The starting design was an 88-residue minibinder set against a bacterial DUF721 domain-containing protein.

Target: MLTPPNRRKLERQRNALLGELQSIGNLMRGTIVETAVQCGRPGCRCTQGEKHRKVHLSVNLQGRTRNCYLGEARAAVVGPLLAEYARAWRLINDLTAVNFALLRGAHPGGAPRRGVPR

Starting binder: GGHVTYYIKGPSAPARYEIYDLWEELMDAQDRGASPREILRLARRMERALERAADYIDLDDDGNREAYEFFRDIAEDAREFAEAALAQ

Folding the sequences together gives this model.
């Protein structure tokens, strides 16, 4: 059961998180992946443990995985977009935790209070 | 960050080697800032190598399909970027 002071603390946390959410800017989902190829060619360095490695972006778009190469310029563009997505996701999870606590603090069978103005 | 290693299974060794070589060469060219014309040439070579290899790669194997589509995506992205740069 949630005391009035504890409920008010949660409501302040919720409102602060909603304020942060209003500041979210441009973002994207995606995964930066180090990709290696094992070529299997006799005498190649990769058969001696050294692999051909490059860094790529992997994105699921409408259920399909799409890939593109990341060079220095693209990494500079995509990094901030991925970071903003991570911040947005954290805010959503934090709001969920606060709202779940508020929900669990309410009586499951409680009737609305009569006479409270809208 | 994750790690993935691609390896195309089967008896298609020369076709695989060509795709892997072009993949590395294309990425290296992009890293060093090669001209859009050089990038386009490499990307088109890689696309043609993939088309030829499609007859020899068992694409019903999920691992082979995933690897094939990865290499195709990389070549296509590089080609489209280079074409846009040359159109300016």

The binder's first strand paired with the target's backbone along E34 to Q38. Its helix 1 ran past target V37, R41, K54 and Y69, while helix 3 lay against H56 and N67 to Y69. All structures and outcomes here were predictions, with no experimental measurements behind them. Each trial mutated the binder and was compared with the parent sequence, the best design up to that point.

## Trial 1: G1A/R72Q

Binder G1 grazed target I32, and R72 in helix 3 sat near the like-charged target R64. The pair was predicted to leave the stability of the complex essentially unchanged, and the parent sequence stayed. A1 still only grazed I32, and Q72 found no lasting partner, so relieving the apparent repulsion seemed to matter little.

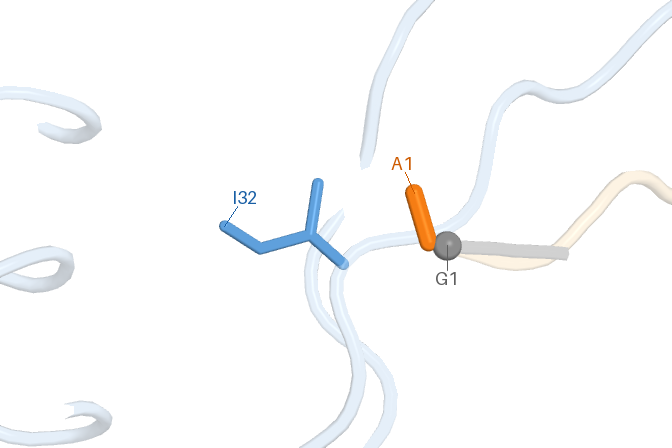
G1A beside target I32, with the old side chain gray, the new one orange and target residues blue. Each close-up shows one of several predicted models, with close polar atoms joined by dashes; the description keeps to bonds found in a majority of the models.

## Trial 2: W23I/F70A

W23 in helix 1 covered target V37, H52, K54 and H56, while F70 in helix 3 rested on T35, H56 and N67. Replacing both was predicted to destabilize the complex. The variant could not be placed reliably; shrinking two aromatic side chains at once probably removed too much buried surface.

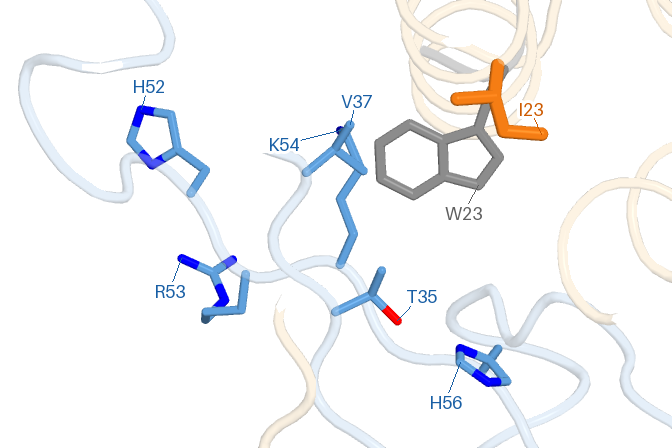
W23I among target T35, V37, H52, R53, K54 and H56.

## Trial 3: D73E/I74T

In helix 3, D73 hydrogen-bonded to target N67, including its backbone, and I74 lay against H56 and N67 to Y69. These mutations were predicted to destabilize the complex, and its geometry became uncertain. A longer acid may have misplaced the hydrogen bonds, or threonine may have offered too little hydrophobic surface.

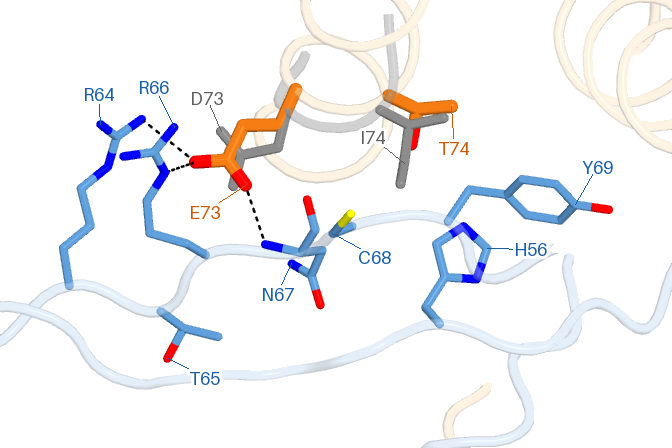
D73E/I74T near target H56 and R64 to Y69.

## Trial 4: F70L

F70 contacted target T35, H56 and N67. Leucine here was predicted to stabilize the complex, and F70L entered the parent sequence. L70 kept the same partners, although binder V4, I74 and D77 each lost some packing. The contacts did not explain the gain; perhaps leucine fitted more easily than a rigid ring.

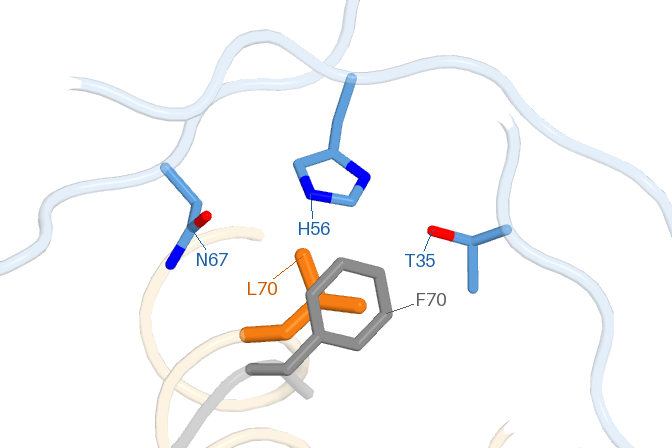
F70L against target T35, H56 and N67.

## Trial 5: G2K/Q30R

G2 in the first strand formed backbone hydrogen bonds with target I32 and E34, and Q30 in helix 1 brushed Y69. Predicted stability hardly moved, and neither mutation was adopted at this point. K2 added packing with target T31 and V33, and R30 engaged Y69 but approached the positive R74. Lost packing at binder W23, D31 and L70 may have offset the additions.

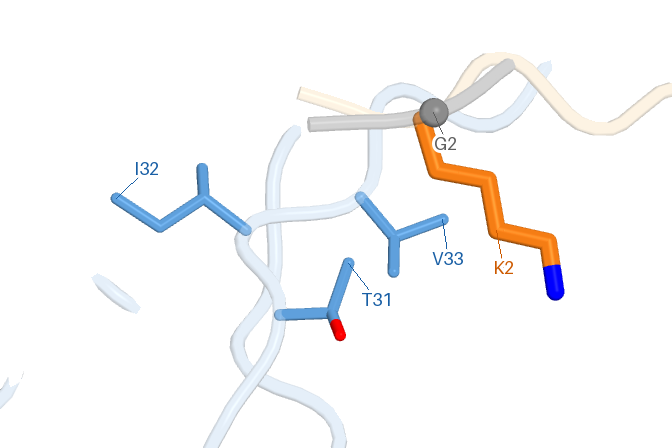
G2K beside target T31, I32 and V33.

## Trial 6: M27G

M27 in helix 1 leaned on target K54 and Y69. Removing its side chain was predicted to be neutral, and methionine remained. G27 scarcely reached either residue, while binder D77 regained contact with target C68. The methionine's packing was apparently dispensable.

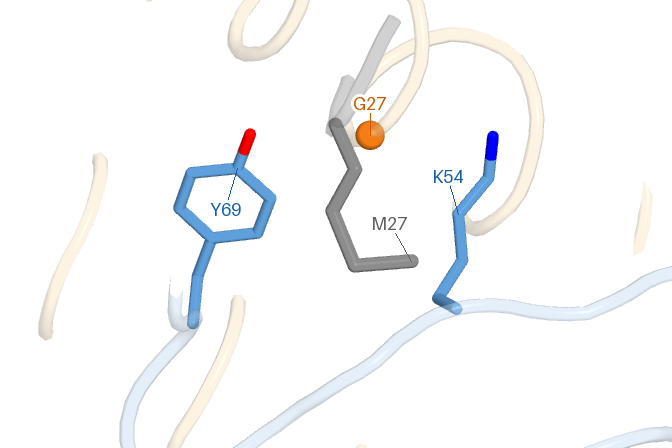
M27G near target K54 and Y69.

## Trial 7: Y20A/Q30R

In helix 1, Y20 lay over target V37 and C39, while Q30 skimmed Y69. Together the mutations were predicted to stabilize the complex, and both joined the parent sequence.

A20 retained only C39. R30 rested against Y69 with a hydrogen bond involving backbone, again near R74. Binder H3, V4 and T5 gained contacts with target R53, while W23 and E24 lost theirs with H52. Removing the bulky ring may have let the interface resettle, but neither mutation was tested alone.

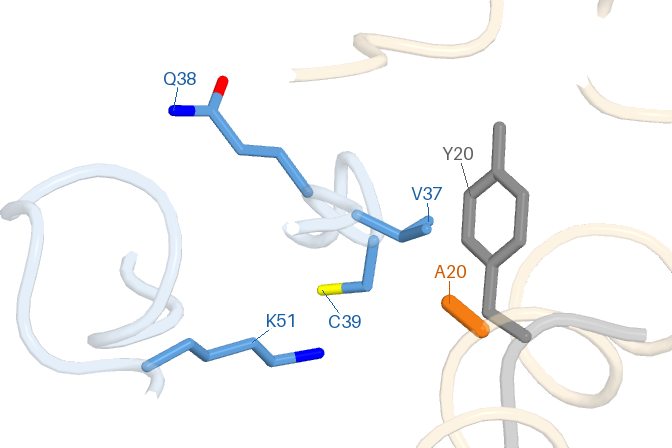
Y20A near target V37, Q38, C39 and K51.

## Trial 8: E18R/F71M

E18 in helix 1 had only marginal contact with target R41, and F71 in helix 3 sat against V37. The combination was predicted to destabilize the complex. R18 had no persistent partner, M71 hardly reached V37, and binder G2 lost its backbone bond with target I32. Poorer cover of V37 or a positive charge near R41 could have been responsible.

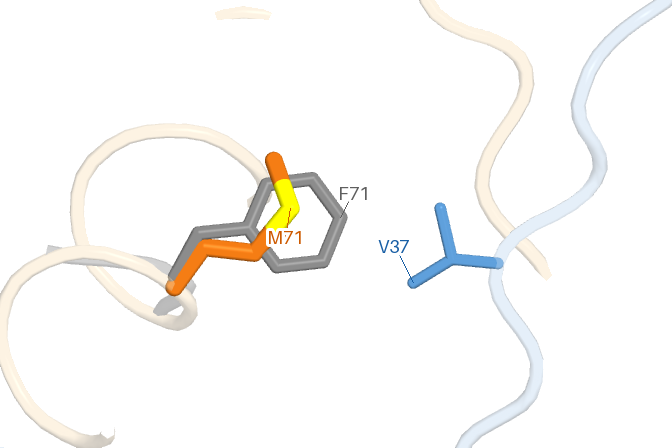
F71M beside target V37.

## Trial 9: G2K/D55P

G2 paired through its backbone with target I32 and E34, whereas D55 in helix 2 had no regular target contact. This variant was predicted to stabilize the complex and became the parent sequence.

K2 preserved the pairing and lay along T31 and V33, presumably using lysine's hydrocarbon stem. P55 remained off the interface. Binder R16 gained a hydrogen bond to the backbone of target C39, and L70 again contacted T35. Since G2K had been in a neutral pair earlier, the benefit may have depended on proline or on the changed background.

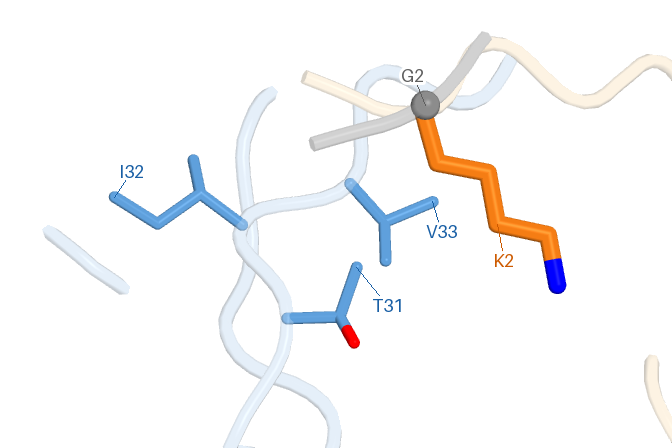
G2K alongside target T31, I32 and V33.

## Trial 10: Y6F/D28N

Y6 in the first strand rested on target T35 and bonded through its backbone to A36 and Q38; D28 in helix 1 formed a salt bridge with K54. No clear change in stability was predicted, so the parent sequence stood. F6 kept tyrosine's contacts and N28 hydrogen-bonded to K54, suggesting that neither the hydroxyl nor the charge was essential.

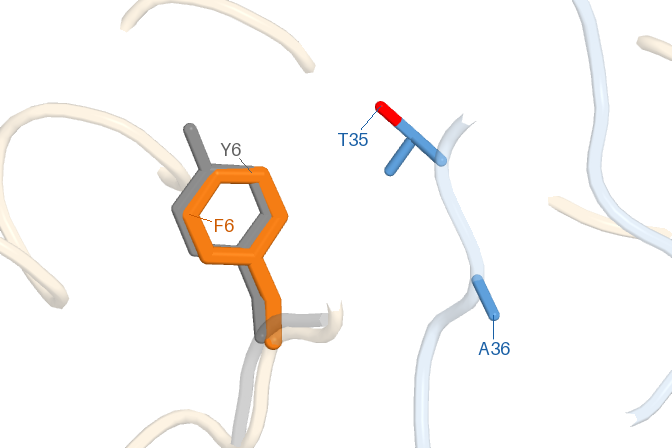
Y6F beside target T35 and A36.

## Trial 11: Y17I

Y17 in helix 1 spanned the target loop at C39, G40 and R41. With isoleucine, the complex was predicted to be about as stable, and tyrosine was retained. I17 lost G40 but still met C39 and R41, so a smaller hydrophobic group seemed sufficient.

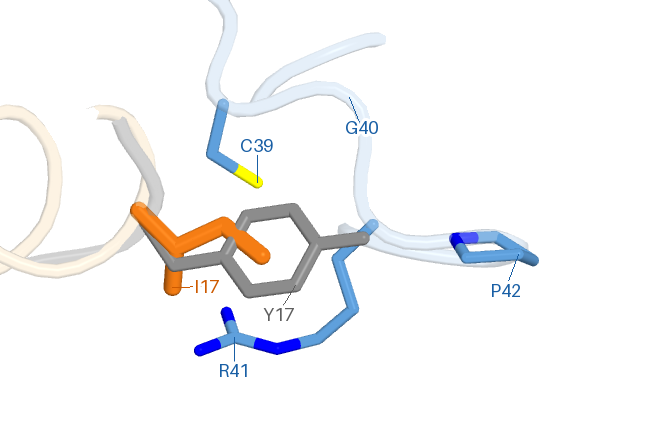
Y17I against target C39, G40, R41 and P42.

## Trial 12: W23I/D73H

W23 now covered target T35, V37 and K54, while D73 bonded to N67 and formed a salt bridge with R66. The double mutation was predicted to destabilize the complex. I23 reached only V37; H73 preserved the N67 hydrogen bonds but merely rested against R66. Reduced coverage, the missing charge pair or both probably accounted for the loss.

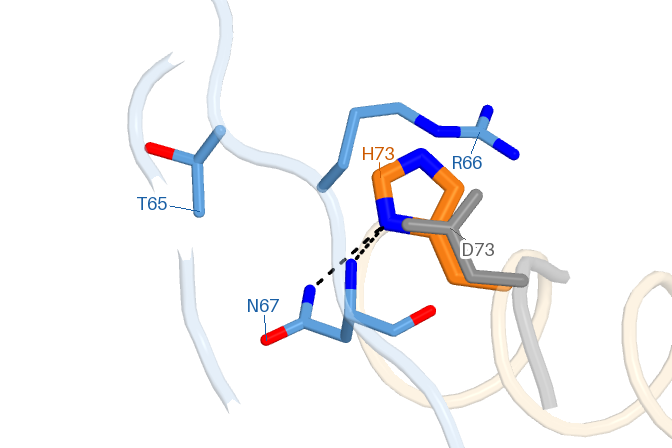
D73H beside target T65, R66 and N67.

## Trial 13: Y6R/R72E

Y6 lay on target T35 within the strand pairing, and R72 had no stable partner. The predicted effect on the complex was negligible, and the parent sequence was kept. R6 maintained the T35 contact and the backbone bonds to A36 and Q38, while E72 stayed unengaged. Backbone pairing seemed to matter more at position 6 than an aromatic ring.

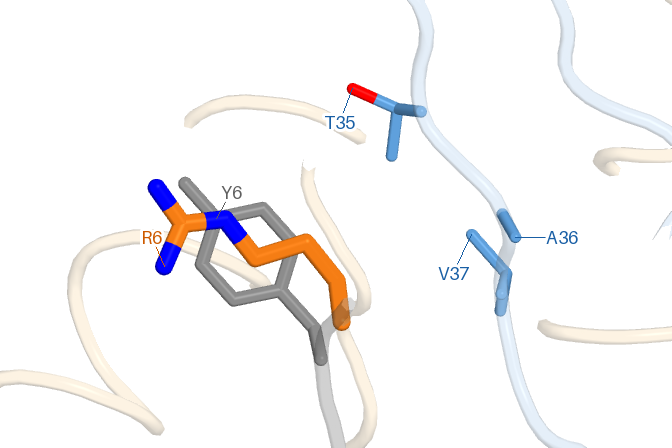
Y6R next to target T35, A36 and V37.

## Trial 14: R16P/L70Y

R16 in helix 1 hydrogen-bonded to the backbone of target C39, and L70 nestled against T35, H56 and N67. The pair was predicted to destabilize the complex severely, and no dependable binding arrangement emerged. Proline could not supply arginine's hydrogen bond and may have distorted the helix, while tyrosine may have crowded the leucine's site.

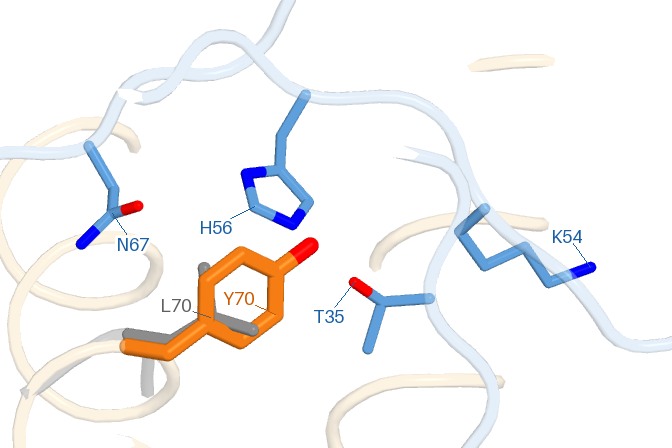
L70Y, laid onto the parent sequence's pose, with target T35, K54, H56 and N67.

## Trial 15: L70V/D77S

L70 touched target T35, H56 and N67. Further along helix 3, D77 contacted C68, bonded to the Y69 backbone and formed a salt bridge with R74. Shortening both was predicted to destabilize the complex. V70 lost T35, and S77 held no consistent contact. Valine's shorter reach and serine's lack of charge were both plausible causes.

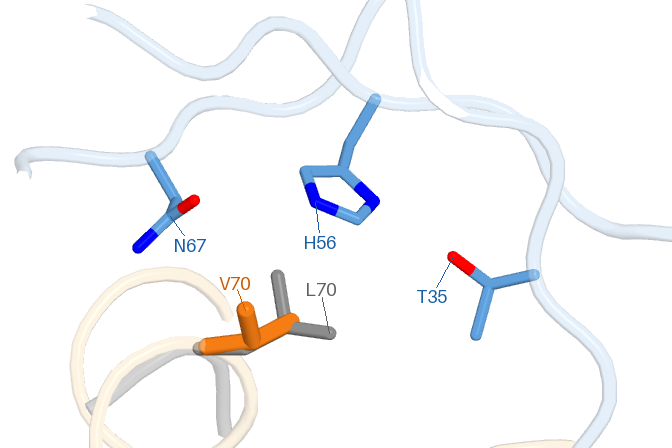
L70V near target T35, H56 and N67.

## Trial 16: D73T/D77K

D73 and D77 formed salt bridges with target R66 and R74, respectively, and hydrogen-bonded to the backbone between them. Their replacement was predicted to destabilize the complex greatly, leaving the binder's placement unresolved. Both acids were gone, and lysine likely brought repulsion to a surface that was already positive.

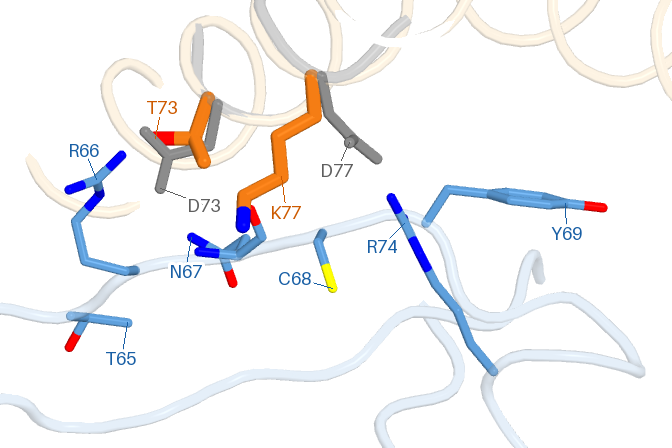
D73T/D77K, laid onto the parent sequence's pose, with target T65 to Y69 and R74.

## Trial 17: D21Q/W23E

In helix 1, D21 formed a salt bridge with target R41, and W23 covered T35, V37 and K54. The predicted result was a strongly destabilized complex. Q21 lost hold of R41, E23 touched only V37, and the binder's first strand lost its contacts with target R53. Besides the broken charge pair, an acid against hydrophobic V37 was probably costly.

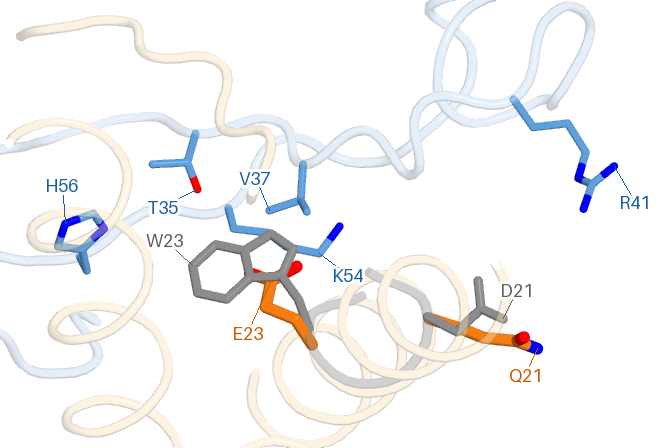
D21Q/W23E with target T35, V37, R41, K54 and H56.

## Trial 18: K2L/D77S

K2 lay along target T31 and V33 and paired with I32 and E34, while D77 engaged C68, Y69 and R74. These mutations were predicted to destabilize the complex markedly. L2 kept its packing but lost the I32 backbone bond, and binder H3 and V4 lost contacts too. S77 stayed near its partners but traded the R74 salt bridge for a hydrogen bond involving backbone. A loosened strand may have compounded the missing charge.

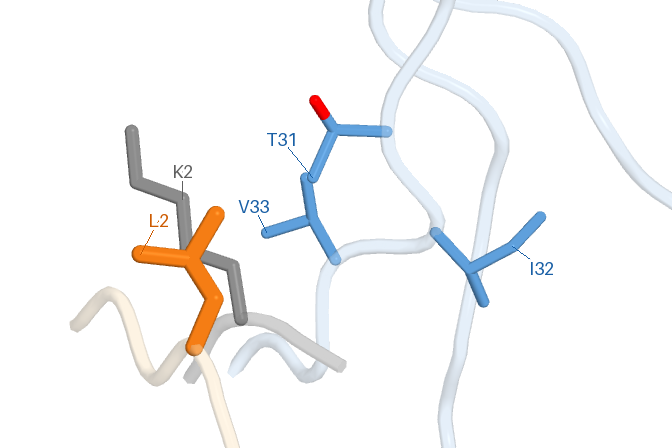
K2L beside target T31, I32 and V33.

## The resulting design

The best design was that of trial 9, carrying G2K/Y20A/Q30R/D55P/F70L. Its complex was predicted to be far more stable than the starting one, with a confidently modelled interface.

Final binder: GKHVTYYIKGPSAPARYEIADLWEELMDARDRGASPREILRLARRMERALERAAPYIDLDDDGNREAYELFRDIAEDAREFAEAALAQ

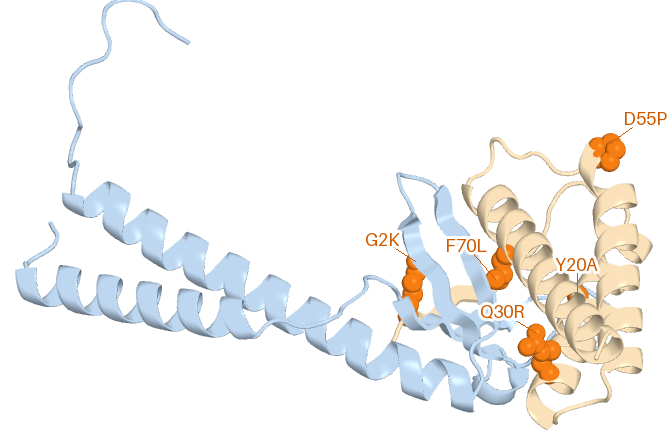
The final complex, with the target pale blue, the binder pale orange and side chains that differed from the start as orange spheres.

The predictions favored a binder strand paired with target I32 to Q38, with hydrophobic cover nearby: tryptophan at binder position 23, phenylalanine at 71, isoleucine at 74 and the medium-sized leucine at 70. They also favored aspartates at 21, 73 and 77, facing target R41, R66 and R74. Lysine at 2, alanine at 20, arginine at 30 and proline at 55 improved the prediction only as members of pairs. Positions 1, 6, 17, 27, 28 and 72 tolerated the substitutions tried.

The changes to avoid, judged from paired mutations, were shrinking or charging W23, replacing L70 with valine or tyrosine, putting proline at 16, and removing the acids that faced the target's arginines.